Scientist: How does the starting design sit? It is a 76-residue minibinder against the type I-E CRISPR-associated protein Cse2/CasB from the FCB group.

Target: MQHNSLLNAVESWRQWLHSDHGDRGARARLKRCESVFDALLEPETHRLIASVHGNYVPEQKLAILALVLARVENTANYPTFADALGLTREGTIPTGDARPRLSPMRFSTLLRASEDADEFARALRRALAILGDTRFNVRRFIGDVLFFTDQTRQKWTFEYYHTRRADATEDTQPQEETQL

Starting binder: MTKEEKKKKIKEYEDQLSALNQAENQFIDGLEKSLAKAKSEKAKKAIEKRRKKGDKKFGEKFKKIFEKKHEVEQAE

The predicted pose of the binder on its target:
Amino acid sequence: MQHNSLLNAVESWRQWLHSDHGDRGARARLKRCESVFDALLEPETHRLIASVHGNYVPEQKLAILALVLARVENTANYPTFADALGLTREGTIPTGDARPRLSPMRFSTLLRASEDADEFARALRRALAILGDTRFNVRRFIGDVLFFTDQTRQKWTFEYYHTRRADATEDTQPQEETQL
Amino acid sequence: MTKEEKKKKIKEYEDQLSALNQAENQFIDGLEKSLAKAKSEKAKKAIEKRRKKGDKKFGEKFKKIFEKKHEVEQAE
Repeated sequence: MQHNSLLNAVESWRQWLHSDHGDRGARARLKRCESVFDALLEPETHRLIASVHGNYVPEQKLAILALVLARVENTANYPTFADALGLTREGTIPTGDARPRLSPMRFSTLLRASEDADEFARALRRALAILGDTRFNVRRFIGDVLFFTDQTRQKWTFEYYHTRRADATEDTQPQEETQL
Repeated sequence: MTKEEKKKKIKEYEDQLSALNQAENQFIDGLEKSLAKAKSEKAKKAIEKRRKKGDKKFGEKFKKIFEKKHEVEQAE
């Protein structure tokens, strides 16, 4: 059992929604929702909530994910969502006069919108629209949205600007377990 | 507990959940690097065993923090 963790449950729900077993009408209705409340009127959102019930996750966060993940059929291991937003349309790191897909002003707006659920959902959906068919790591996106704290916002800035952090991602942890 | 103490504890748990999520991402990155270097089925099986063990440990930590946060949220 992948510790049937919250993230795996949400990812399984997304896969189900986009599978041949999913309801195409349900995806269309979720895509047309304009608010968290609209999403909460959809039965598929409640299916998601039920799948993670024992984890005490705020329903607002799950409704945001329902609104957003209805538009996300595919996933890749790289880039992350924030990384992808900071790349050019050609998929390269901007240099000189080149522009990232999501402008720095719109990126700042996205990070600040996170305190209001409806604003956050709208900002995420606008960013998704800018990405179009670009794939990104959906499992990490799910975790980042569910746990969207100052630490997450800071992490997203380094990803967006492609800045190597001083304590970079070198894997030096012990072989036998990870501790916090 | 006061309203201010409750709010502070909830924020601390939210920060812990965010940090745990990032630690899990780093763990997965390490496994993917090891898998990319794996040359035998024995090595790949060992990596998958580590993945399953880690998934269990992270899941237990997430659940515990969520339960503690919920208890604080229910406190009056």

Colleague: All structures and binding effects here are computed, and none is measured. I prefix target residues with "target"; the rest are the binder's. Two helices make the contact. L17 and N21 on the first, with F62 and F66 on the second, gather around target F147, while E24 and D29 pair with target R139 and R140.

Scientist: What does N21->S do? N21 rests against target G143 and F147.

Colleague: That candidate is expected to be a much weaker binder than its parent, the best design so far. No reliable pose emerges. Serine may be too short to fill this central spot.

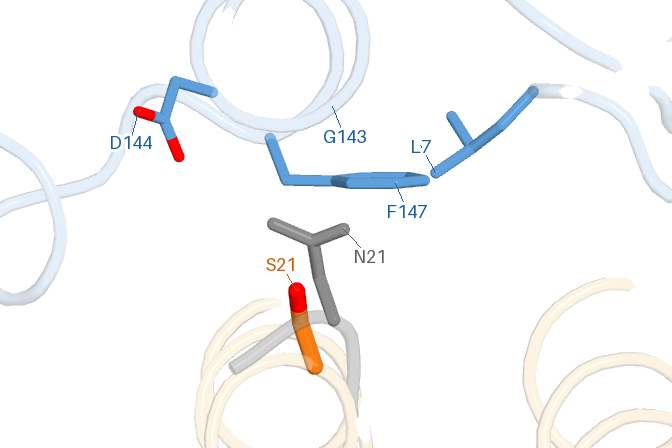
N21->S on the parent's pose near target G143, D144 and F147, with the old side chain gray, the new orange and target residues blue. Only one of the repeated predictions is pictured each time, with dashes for its possible hydrogen bonds; only those that persist from model to model count as bonds in the text.

Scientist: And L20->P/E24->L/K61->G? Of these, only E24 has a steady contact, its salt bridge to target R139.

Colleague: A far weaker binder is expected, with no dependable placement. Proline and glycine can destabilize helices, but the replacements cannot be judged separately.

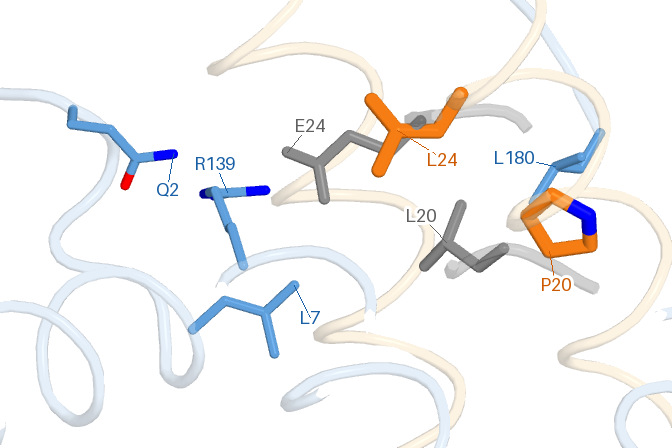
L20->P and E24->L on the parent's pose near target L7 and R139.

Scientist: What about E24->N alone, at that same salt bridge?

Colleague: It is expected to be a stronger binder and becomes the parent. N24 only grazes target H3 and N4, while D55 gains contact with target N4. The bridge seems dispensable, though these contacts do not explain the gain.

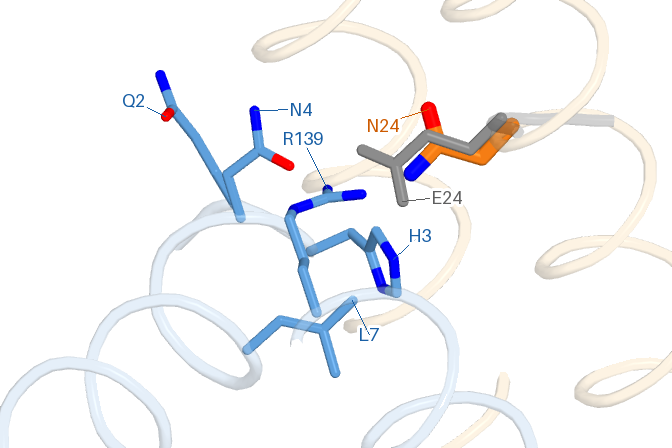
E24->N near target H3, N4 and R139.

Scientist: A19 hydrogen-bonds to target Q151 through its backbone. What follows from A19->N?

Colleague: Predicted binding is about the same, so the parent stays. N19 also bonds to target Q151, and N25 loses a backbone hydrogen bond to target R140.

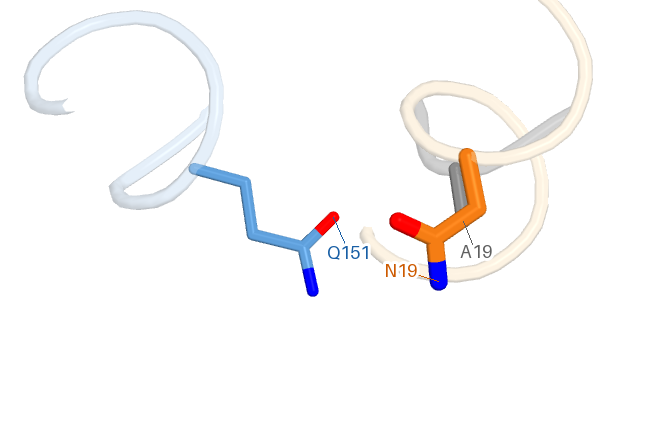
A19->N beside target Q151.

Scientist: Take N24->M/N25->W/D29->Q. N24 brushes target H3 and N4, while N25 and D29 both engage target R140.

Colleague: This is expected to be a much weaker binder, and its position is uncertain. Tryptophan may crowd target R140, and glutamine lacks the charge for a salt bridge, but neither effect is isolated.

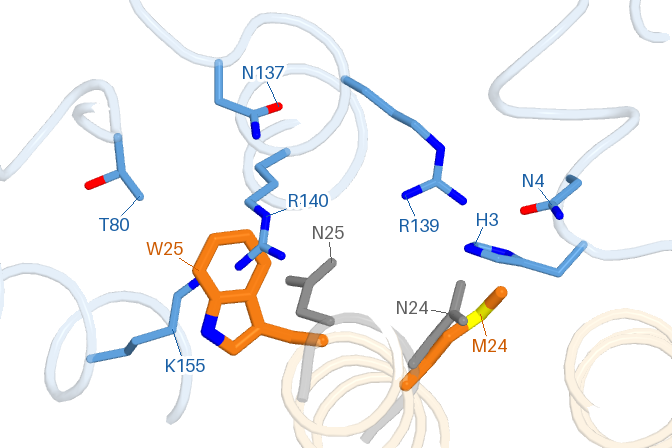
N24->M and N25->W on the parent's pose near target N4, R139 and R140.

Scientist: How about Q22->E/E32->L/F66->N? Q22 hydrogen-bonds to target K155, E32 has no steady partner, and F66 lies against target L6, N55, V57 and F147.

Colleague: We expect a stronger binder, and all three carry forward. The pose shifts. E22 forms a salt bridge with target K155, L32 meets target N77, and N66 bonds to the backbone of target N55 while touching target Y56. N21 gains a hydrogen bond to target D144, and D55 engages target N8 and R139, although S18 and N25 lose hydrogen bonds. The new polar pairings may outweigh the lost aromatic packing.

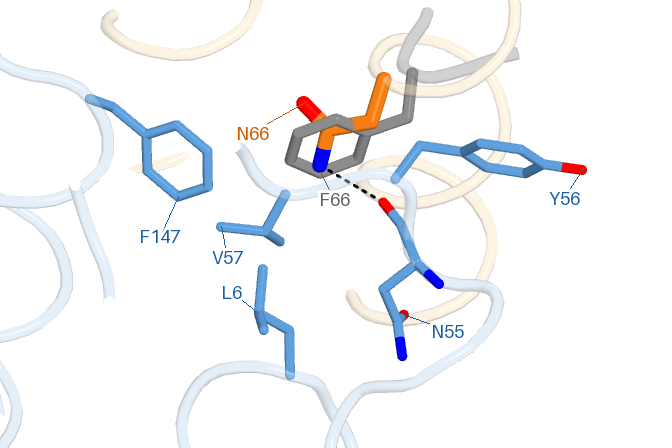
F66->N among target L6, N55, Y56, V57 and F147.

Scientist: G59 just skims target S5. What happens with G59->R?

Colleague: The expectation is a far weaker binder, without a trustworthy pose. There may be too little room for arginine so close to the target.

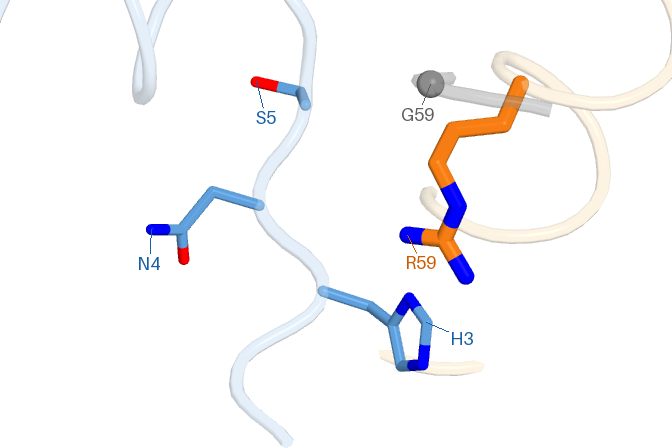
G59->R near target H3, N4 and S5.

Scientist: And E67->K, where glutamate leans on target Y56?

Colleague: It is expected to be a stronger binder, so it is the new parent. K67 leans on the same tyrosine. A positive charge can suit an aromatic ring, but the unchanged contacts leave the cause open.

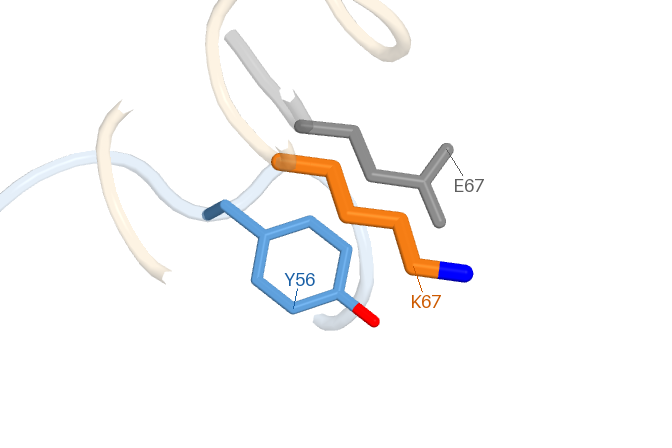
E67->K beside target Y56.

Scientist: What of N66->L? N66 touches target Y56 and bonds to the backbone of target N55.

Colleague: A much weaker binder is expected, with no convincing pose. Leucine's side chain cannot make that hydrogen bond. Phenylalanine was accommodated earlier, so the need for it may be specific to the shifted pose.

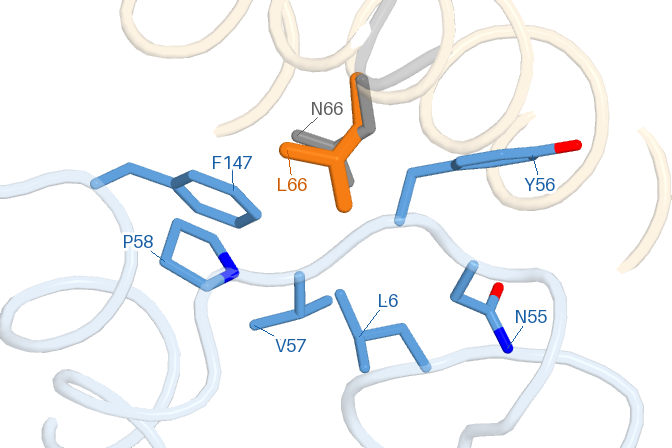
N66->L on the parent's pose near target N55, Y56 and F147.

Scientist: L35 sits against target T178 and L180. How does L35->E fare?

Colleague: Expected binding hardly changes, and the parent stays. E35 has no steady contact, and S18 loses a hydrogen bond to target Q151. Packing against the target's tail here probably contributes little.

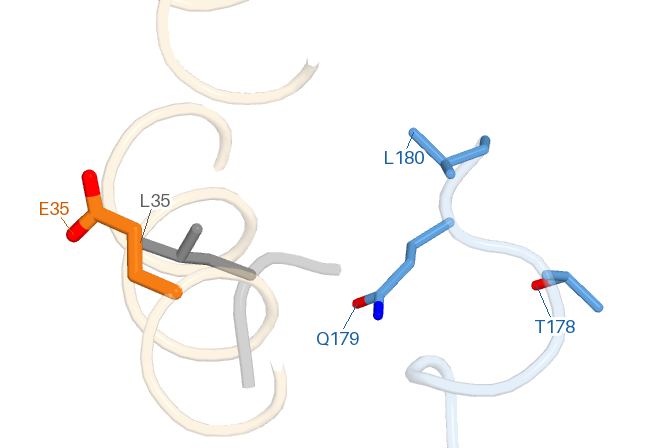
L35->E near target T178, Q179 and L180.

Scientist: Consider Q16->E/A23->K/L32->N. Only L32 has steady partners, target N77 and L180.

Colleague: The candidate is expected to bind about as well as the parent and is not kept. E16 and K23 find no partners, N32 grazes target N77, and S18 again loses its bond to target Q151. These positions appear tolerant.

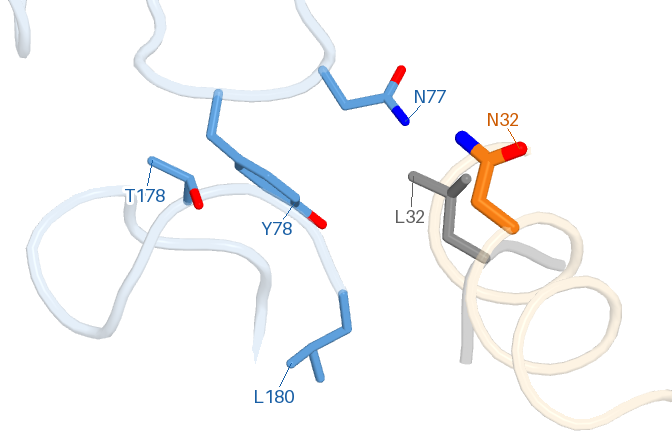
L32->N near target N77 and L180.

Scientist: And E14->Q/K63->D/K67->L? E14 brushes target T149, K63 skims target G54 through Y56, and K67 rests on target Y56.

Colleague: This one is expected to be a far weaker binder, with no settled pose. Losing positive charge beside that target loop could matter, though no single replacement can be blamed.

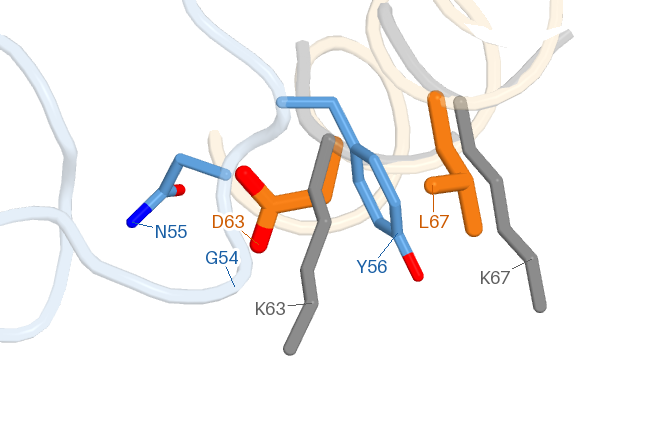
K63->D and K67->L on the parent's pose near target G54, N55 and Y56.

Scientist: I28 lightly touches target R139 and L180. What does I28->M give?

Colleague: Essentially the same predicted binding, so I28 remains. Methionine makes the same light contacts, suggesting that either hydrophobic shape fits.

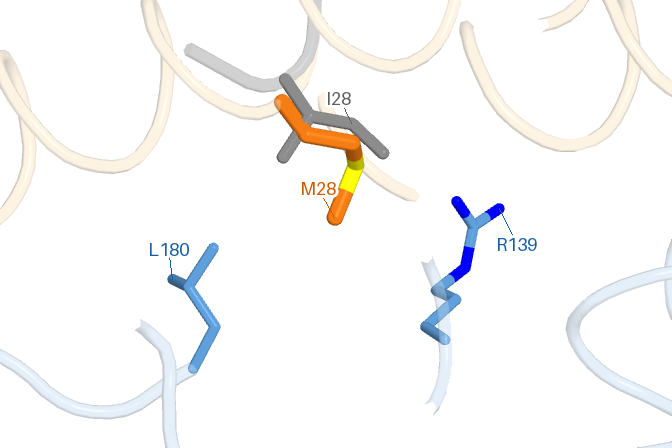
I28->M near target R139 and L180.

Scientist: What about E14->F/L32->M/L35->V? E14 grazes target T149, and the leucines cover target N77, T178 and L180.

Colleague: It is expected to be a much weaker binder. F14 packs along target L146 through T149, and S18 bonds to the backbone of target F147. M32 keeps target N77, but V35 loses contact, and D55 loses its salt bridge to target R139. The added packing may pull the binder away from that pairing, though the cause is not isolated.

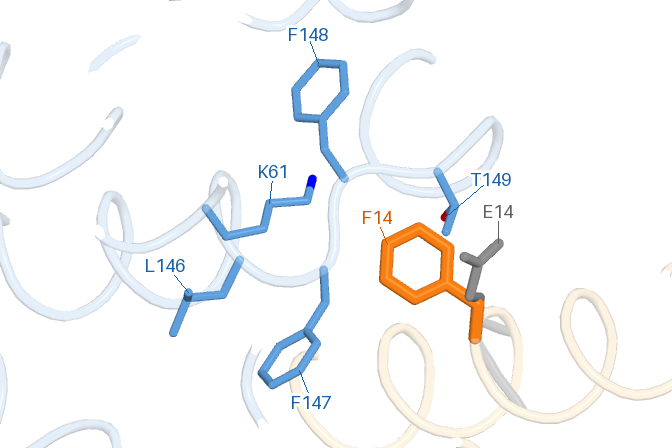
E14->F beside target L146, F147, F148 and T149.

Scientist: E22 pairs with target K155 but also lies near the negative target D144. What does E22->Q do?

Colleague: A weaker binder is expected. Q22 still touches target K155 without the salt bridge, and A19 gains a backbone bond to target Q151. The attraction to lysine apparently outweighs the repulsion from aspartate.

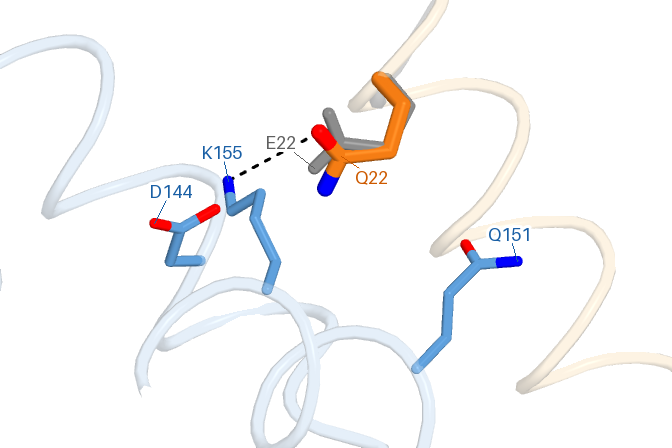
E22->Q near target D144, Q151 and K155.

Scientist: And F62->L, where the ring contacts target L7 and F147?

Colleague: That is expected to be a weaker binder than the parent. L62 keeps target F147 but loses target L7. D55 loses its bond to target N8, while A19 gains one to target Q151. The larger ring probably spans this hydrophobic patch better.

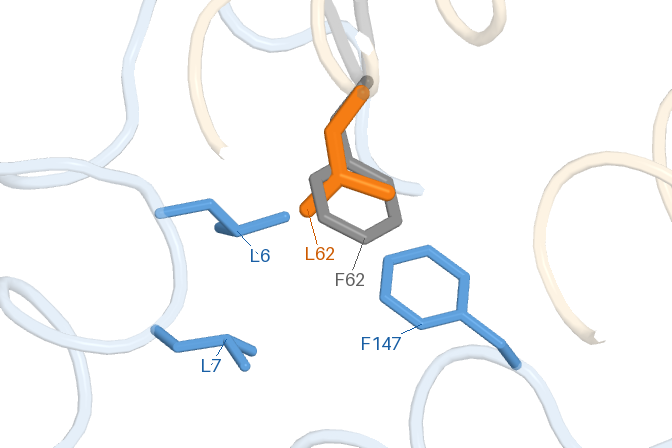
F62->L near target L6, L7 and F147.

Scientist: R51 sits near target R139, positive against positive. How does R51->Y turn out?

Colleague: Predicted binding stays level, and R51 is retained. Y51 bonds to target N8, D55 bonds to target S5, and K63 meets target N55, while S18 loses its bond to target Q151. The repulsion may be mild, or the changes may cancel.

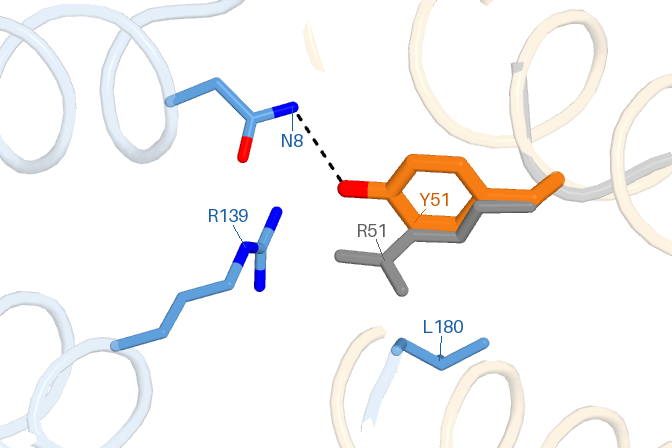
R51->Y near target N8, R139 and L180.

Scientist: What about D15->K? D15 only brushes target T149 and Q151.

Colleague: No real change in binding is expected, so the parent stands. K15 has no steady partner, and charge seems unimportant at this edge.

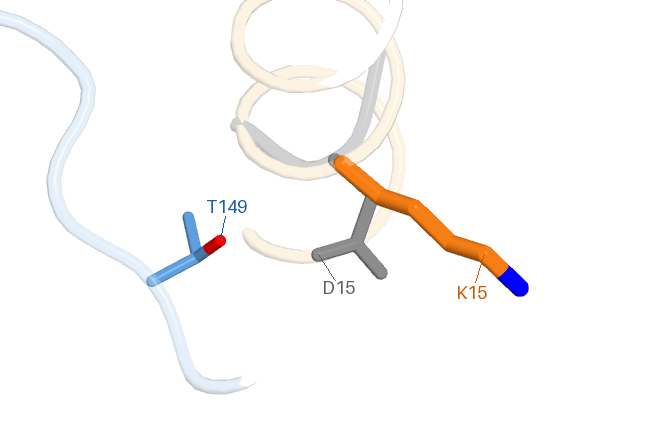
D15->K near target T149.

Scientist: Which design is best overall?

Colleague: The one carrying Q22->E/E24->N/E32->L/F66->N/E67->K. It is expected to be a much stronger binder than the start, and its interface is modelled with confidence.

Final binder: MTKEEKKKKIKEYEDQLSALNEANNQFIDGLLKSLAKAKSEKAKKAIEKRRKKGDKKFGEKFKKINKKKHEVEQAE

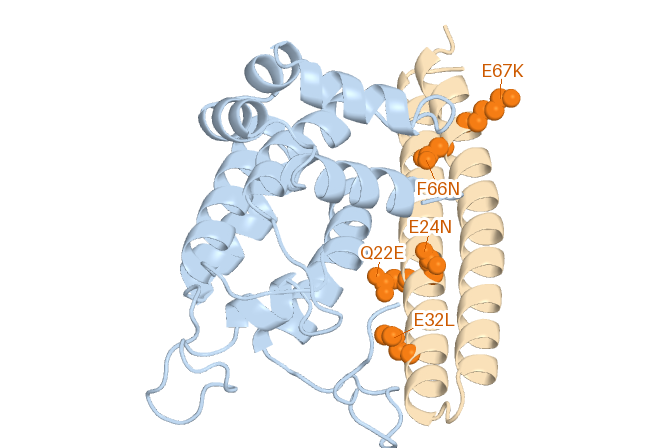
The final complex, with the target pale blue, the binder pale orange and side chains that differ from the start as orange spheres.

Scientist: What does this target want from a binder?

Colleague: The predictions favor enclosing target F147 with hydrophobic L17, aromatic F62 and N21, whose amide also bonds to target D144. Around that center they favor acids facing the target's positive residues: E22 at target K155, D29 at target R140 and D55 at target R139, though only E22 is examined alone. Neutral N24 is preferred to glutamate and bonds to target R139 in the final model, while S18 bonds to target T149 and Q151. The loop at target N55 and Y56 suits a hydrogen-bonding N66 and a positive K67, with H70 alongside.

Positions 15, 19, 28, 35 and 51 tolerate the replacements tried. The predictions argue against serine at 21, arginine in place of the tiny G59, leucine at 62 or 66, and removing the charge at 22. They also caution against proline or glycine replacements within the helices and bulky aromatics at 14 or 25, although those appear only in combinations.